# Side-chain replacements in a minibinder against a coral Werner helicase-like protein

The target is Werner syndrome ATP-dependent helicase-like isoform X2 from the coral Orbicella faveolata, possibly a single domain of it. The binder is a helical minibinder of 67 residues.

Target sequence: MPAATQHKPVIDKKELELQGSLYSTLMRLRTELSHSLDCPPYMIATNKILLDIAKHRPTTTGSLLKVDGVSERQCERFGEQLVNCVATFCKENELDADMFKDQTDSGNATDTKVIFSVL

Starting binder: SNKLIKLIRDVLKDFQRQEPPRDTPQFKKDVKEIIKFLEKIVKASKFSKKERREIKIILKKLKKLAQ

Predicted starting complex, target first:
Amino acid sequence: MPAATQHKPVIDKKELELQGSLYSTLMRLRTELSHSLDCPPYMIATNKILLDIAKHRPTTTGSLLKVDGVSERQCERFGEQLVNCVATFCKENELDADMFKDQTDSGNATDTKVIFSVL
Amino acid sequence: SNKLIKLIRDVLKDFQRQEPPRDTPQFKKDVKEIIKFLEKIVKASKFSKKERREIKIILKKLKKLAQ
């Protein structure tokens, strides 16, 4: 149930706090993946990639590939865990997801009106 | 803001634990982008005087990593 609305065209305090919270959650996930896969954290995702994930909130591996710097190999190895984390966070907080302006392969996606402008 | 102070602490710990490469322009650029994000959060959020002092120390350490 998408009850949360972010209709403001400018970045507000609540959006920044939600992005920060998701970023923190993703950092914890990266640490867990790093240990379980015996892989350095930066090879899973750089901090910049995690920040961009927190802003765009990709919930599919296809959407994850739209994040600058994400390779197909990263997506194959870690993508499902990353996007499932985002999807859960968005569901729990009633947030819009997949906030990429111009790419909808389903033809049924709803554009977000809020264009990310902070950072 | 209690979750946000934890985020700021965790960001520093994560960068301090990251292994090489640290001297690359890409690493330093990434640290600078994270600093900009954290500074926006600090401006937008309420923190106690004690927390703001801790945040200043953390940001100073992060800025040193970006040098």

The site is mostly helical. Target L16, G20, Y23, M27 and L51 offer a largely nonpolar surface, alongside polar and charged residues including K13, E17, R30, N47 and K48. The binder meets it with helices 1 and 2.

All structures and binding changes here are computational predictions, not measurements. Each trial makes replacements in the parent, meaning the best design so far.

## Trial 1: L7R, D10T and P20L

Binder L7, in helix 1, rests against target G20, Y23 and S24. Nearby D10 grazes target M27, and loop residue P20 grazes target Y42. Relative to the parent, these replacements make the predicted interaction far weaker, and they are dropped.

The variant cannot be placed reliably on the target. Putting a long, charged arginine where leucine meets a ring is a plausible cause, but the replacements are not tested separately.

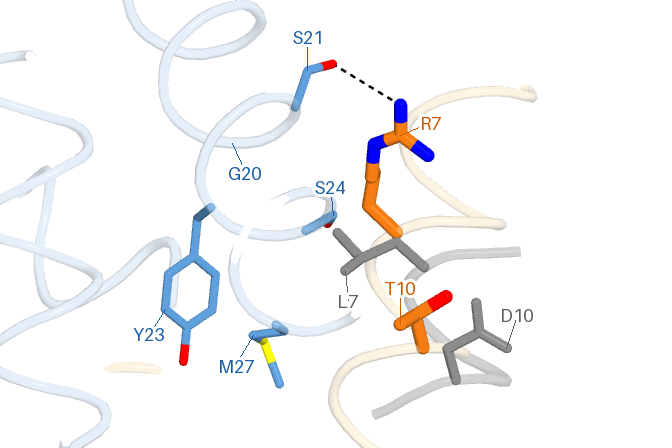
L7R and D10T near target G20, Y23, S24 and M27, with old side chains gray, new ones orange and target residues blue. Only one of the repeated predictions is pictured each time, with dashes for its possible hydrogen bonds; some don't hold up in repeat predictions, and the text doesn't count them.

## Trial 2: I41L

Binder I41, in helix 2, makes only glancing contact with target L16. I41L is predicted to favor binding, and the variant becomes the parent.

L41 sits firmly against target L16, and binder F37 gains contact with target Y23. Leucine has the same size as isoleucine but branches farther from the backbone, so the gain probably comes from a better fit of shapes.

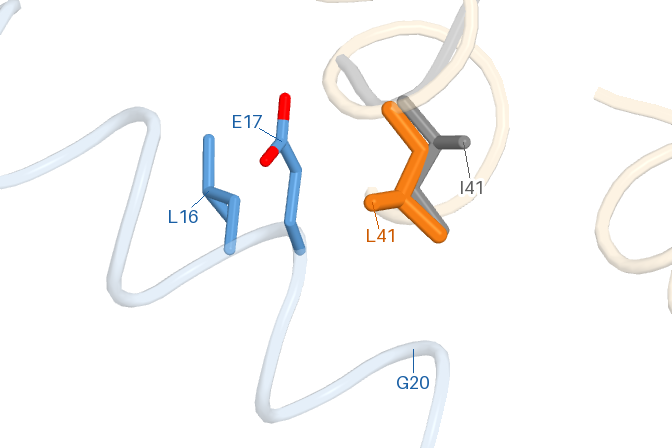
I41L near target L16, E17 and G20, with the old binder superimposed on the new pose.

## Trial 3: K40D

Binder K40, in helix 2, lies against target L16. K40D likely makes the binder neither tighter nor looser in the model, so the parent stays.

D40 still touches target L16, and binder I34 picks up target K48. Tolerance of a reversed charge suggests that the charge at position 40 matters little.

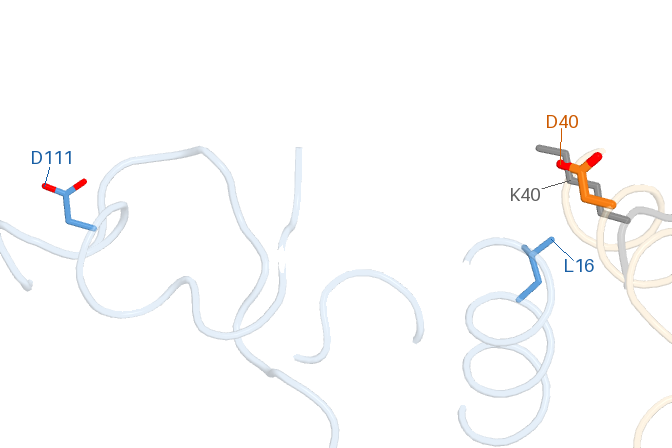
K40D with target L16 and D111.

## Trial 4: D14S, K40R and A44I

In helix 1, binder D14 forms a salt bridge with target R30 and a hydrogen bond with target N47. In helix 2, K40 touches target L16 and A44 touches target K13. Computationally, the binder carrying these replacements binds far more favorably than the parent, and all are carried forward.

S14 hydrogen-bonds to target R30 and N47, R40 stays on target L16, and I44 spans target K13, L16 and E17. The backbone of binder V11 gains a hydrogen bond to target N47, while binder L7 loses target G20. Isoleucine probably buries more surface than alanine, and the small serine may let helix 1 settle nearer N47, though no single replacement can be given the credit.

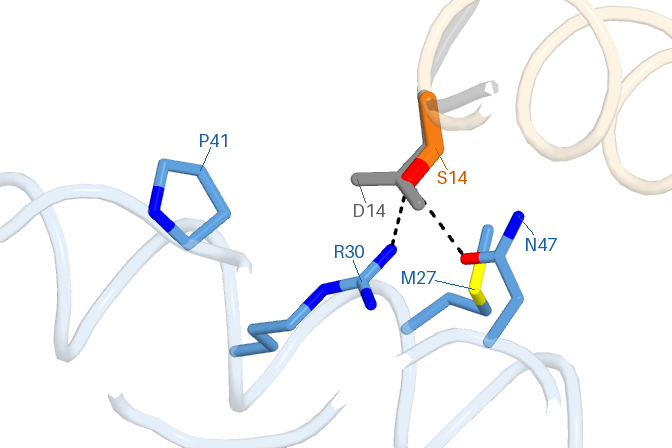
D14S among target M27, R30, P41 and N47.

## Trial 5: P21V

Binder P21 lies in the loop after helix 1 and has no lasting contact with the target. By the model's reckoning, the P21V variant is as good a binder as the parent, which is retained.

V21 also stays clear of the target. Neighboring binder P20 comes to rest on target Y42, without evident benefit.

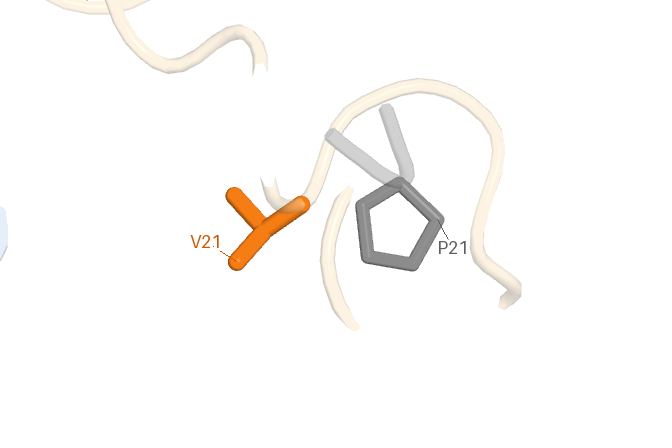
P21V, with no target residue near enough to draw.

## Trial 6: R17A

Binder R17, in helix 1, does not engage the target consistently. R17A makes the predicted interaction neither stronger nor weaker and is not kept.

A17 finds no partner either, so the long, charged side chain appears dispensable to the interface.

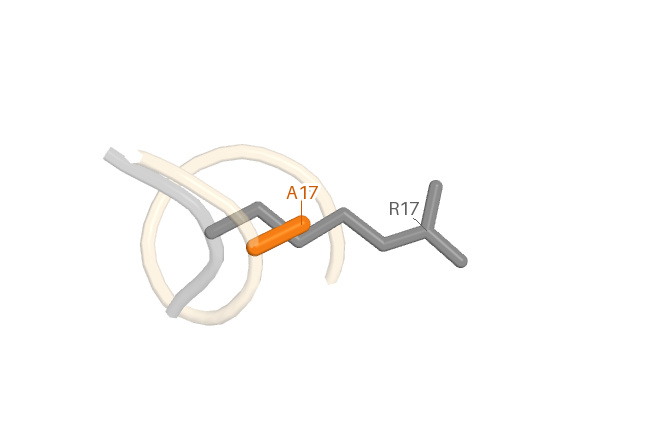
R17A, with no target residue within drawing range.

## Trial 7: K50R

Binder K50 is in helix 3, outside the interface. K50R has a neutral influence on computed binding, and the parent is unchanged.

R50 keeps the positive charge and likewise forms no stable contact, which probably explains the lack of effect.

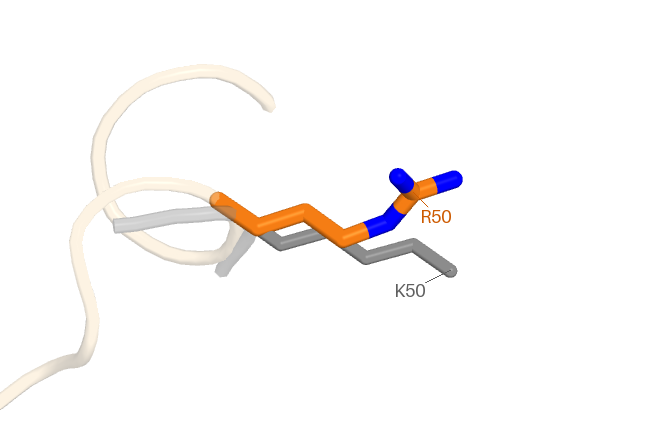
K50R, with no target residue close enough to show.

## Trial 8: F37A

Binder F37, in helix 2, nestles among target L16, Q19, G20, Y23, L51 and K55. F37A is expected to make the binder far looser than the parent, and it is discarded.

The binder adopts a different pose, with A37 against V118 near the target's C terminus. A methyl group cannot fill the space of a phenyl ring, which suggests that the ring anchors the original arrangement.

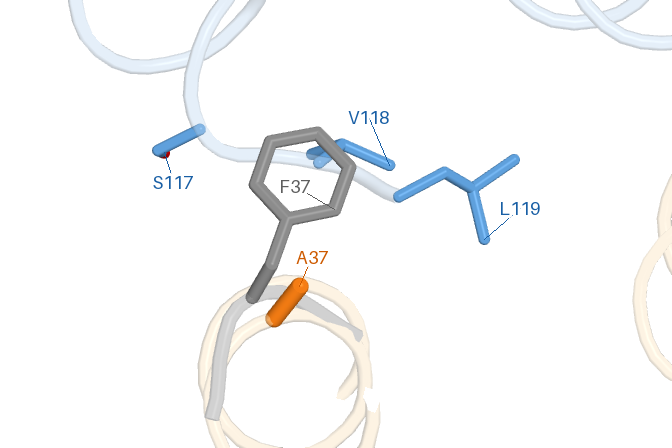
F37A near target S117, V118 and L119, with the old binder overlaid on the new pose.

## Trial 9: F37L, R40Y and L41H

Binder F37 occupies its pocket among target L16, Y23 and L51, while R40 touches target L16 and L41 covers target L16 and G20. Computationally, this variant binds very unfavorably compared with the parent, which stays.

The pose changes. L37 only brushes target L119, and neither Y40 nor H41 holds a contact. Leucine may be a poor substitute for the flat ring, and histidine may be too polar for the L16 patch, but their effects cannot be separated from each other or from R40Y.

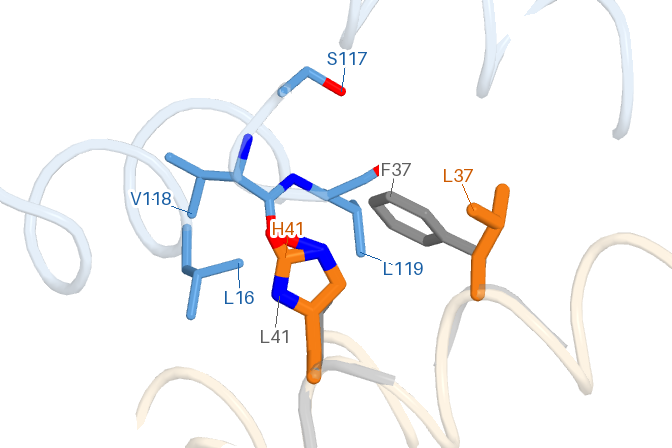
F37L and L41H with target L16, S117, V118 and L119, the old binder superimposed on the new pose.

## Trial 10: L7D, I34M and R40K

Binder L7 lies on target Y23 and S24. In helix 2, I34 meets target N47 and R40 meets target L16. By the model's reckoning, this variant is a far weaker binder than the parent, and it is dropped.

D7 hydrogen-bonds to target S24 but leaves Y23. M34 reaches target Y23, N47 and L51, while K40 skims target L16 and L119. Exchanging a nonpolar contact for a carboxylate that must shed water may be the main cost, although this trial does not isolate it.

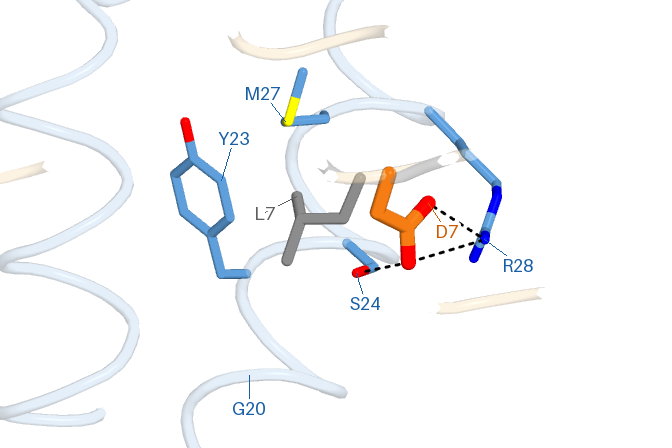
L7D near target G20, Y23, S24, M27 and R28.

## Trial 11: V11Q, E19V and I44W

Binder V11, in helix 1, touches target Y23 and bonds through its backbone to target N47. Loop residue E19 leans on target Y42, and I44 spans target K13, L16 and E17. Together the replacements make the predicted interaction much weaker than the parent's, and none is kept.

Q11 hydrogen-bonds to target Y23 and touches M27, but the backbone bond to N47 is gone. V19 leaves the target, W44 retains only target K13, and binder F37 loses target Y23. Binder Q18 and I34 gain target Y42 and L51 respectively. The larger side chains at 11 and 44 may disturb a close fit by more than the new contacts repay.

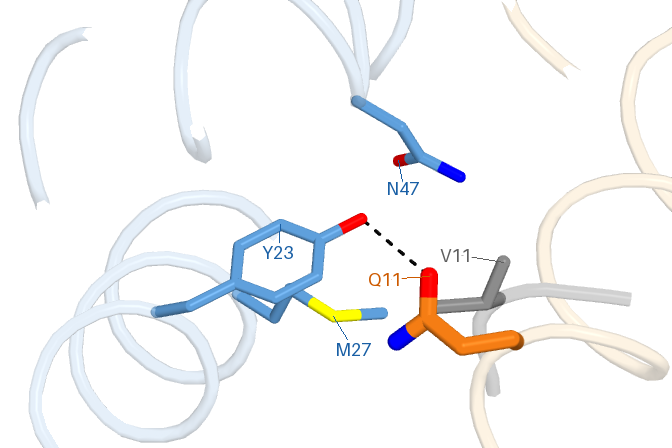
V11Q with target Y23, M27 and N47.

## Trial 12: E33S, F37M and L41A

In helix 2, binder E33 forms a salt bridge with target K48, F37 fills its pocket, and L41 covers target L16 and G20. The combination is predicted to disfavor binding, so the parent stands.

The binder sits differently. S33 scarcely reaches target K48, M37 has no consistent partner, and A41 just grazes target I11 and L16. Loss of the ion pair and loss of nonpolar bulk could both contribute.

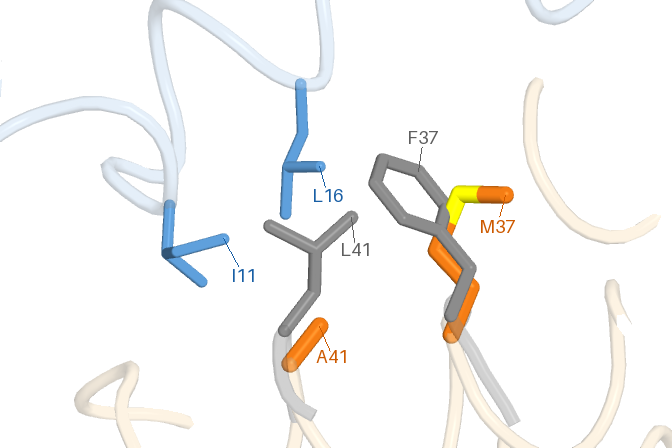
F37M and L41A with target I11 and L16, the old binder overlaid on the new pose.

## Trial 13: I34T

Binder I34 rests against target N47. In the model, I34T likely makes the binder looser than the parent, and it is not adopted.

T34 hydrogen-bonds to target Y23 and N47, and the pose shifts. Binder L7 trades target Y23 for G20, and binder S14 and F15 meet target M27. The hydrogen bonds from binder V11 to target N47 and from binder S14 to target R30 disappear. The new hydroxyl seems to gain its partners at the expense of the existing fit.

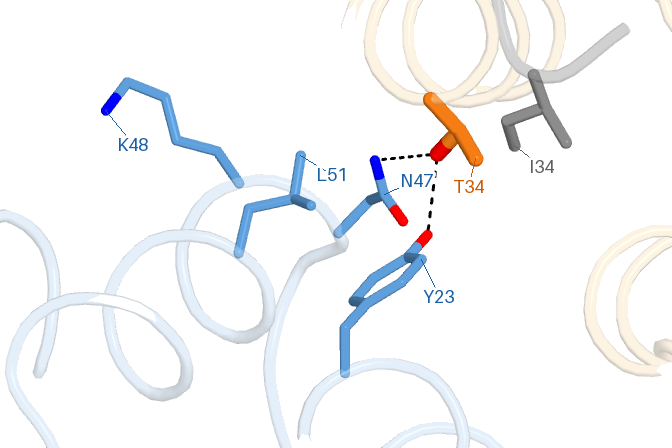
I34T among target Y23, N47, K48 and L51.

## Trial 14: R40F

Binder R40 lies along target L16. Computationally, the binder carrying R40F binds comparably to the parent, which keeps its arginine.

F40 maintains the L16 contact. Binder Q18 gains target P41, and binder E19 touches target T46 and hydrogen-bonds to the backbone of target N47, while binder V11 loses its bond to N47. Taken with K40D, this suggests that position 40 accepts very different side chains.

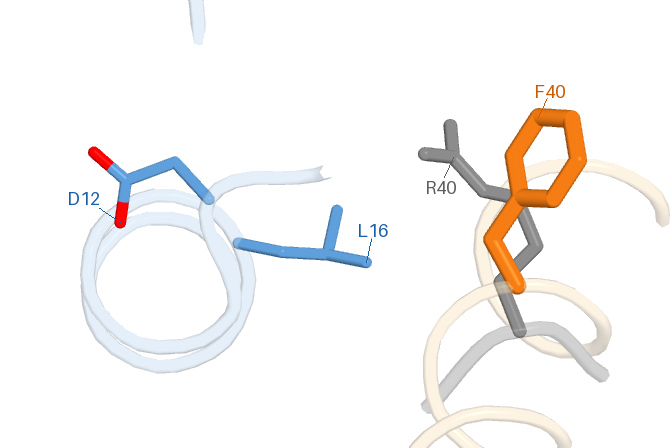
R40F with target D12 and L16.

## Trial 15: E19Q

Binder E19 leans on target Y42 from the loop. By the model's reckoning, the E19Q variant binds about as well as the parent, and E19 stays.

Q19 makes the same contact. Glutamine is similar in shape but uncharged, so the contact probably does not depend on charge.

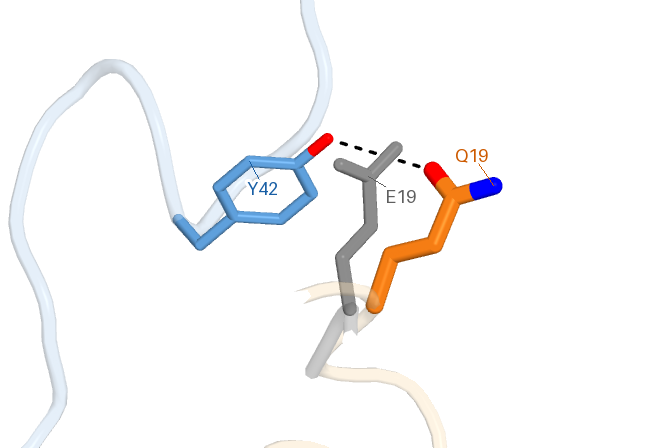
E19Q beside target Y42.

## Trial 16: F15I

Binder F15, in helix 1, sits against target N47. F15I leaves the predicted interaction about as strong as the parent's and is not carried forward.

I15 only brushes target N47 and binder V11 loses its backbone bond there, while binder L7 regains target G20. This ring appears much less important than that of F37, and the V11 bond does not seem essential by itself.

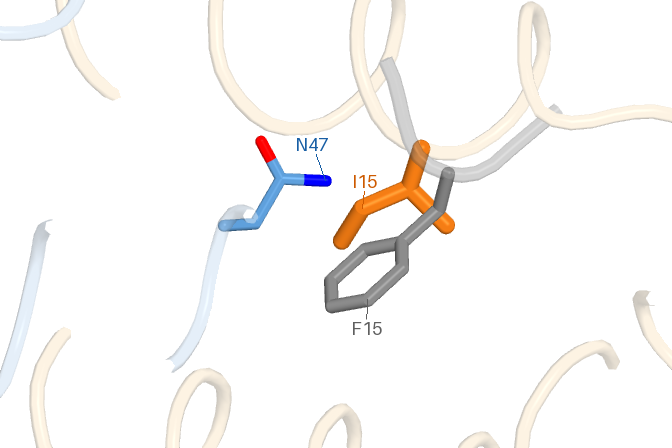
F15I beside target N47.

## The resulting design

The best design carries I41L from trial 2 and D14S, K40R and A44I from trial 4. It is predicted to bind far better than the starting binder, and its interface is modelled with confidence.

Final binder: SNKLIKLIRDVLKSFQRQEPPRDTPQFKKDVKEIIKFLERLVKISKFSKKERREIKIILKKLKKLAQ

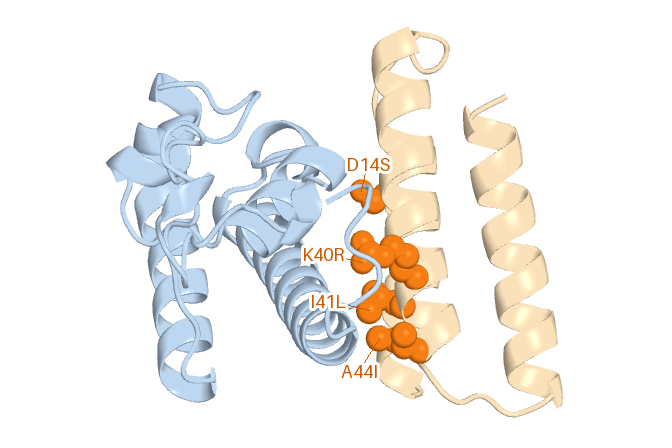
The whole final complex, with the target pale blue, the binder pale orange and side chains that differ from the start as orange spheres.

## What this target wants from a binder

The predictions favor a well-fitted nonpolar face on binder helix 2. It has phenylalanine at 37 among target L16, Y23 and L51, and leucine in preference to isoleucine at 41. Isoleucine is favored over threonine at 34. Isoleucine at 44 extends this face toward target K13 and E17, though its benefit is seen only in combination.

On binder helix 1, the favored design keeps nonpolar L7 and V11 against target Y23. A small hydrogen-bonding serine at 14, also tested only in combination, meets target R30 and N47. Binder E33 on helix 2 adds a salt bridge to target K48. Binder positions 15, 17, 19, 21, 40 and 50 tolerate the single replacements tried but gain nothing from them.

The predictions argue most directly against removing the ring at 37, since every variant without it changes pose and fares worse. They also disfavor combinations that put a charge at 7, histidine or alanine at 41, or bulkier residues at 11 and 44. A new hydrogen bond is no assurance of better predicted binding when it disturbs the fit around it.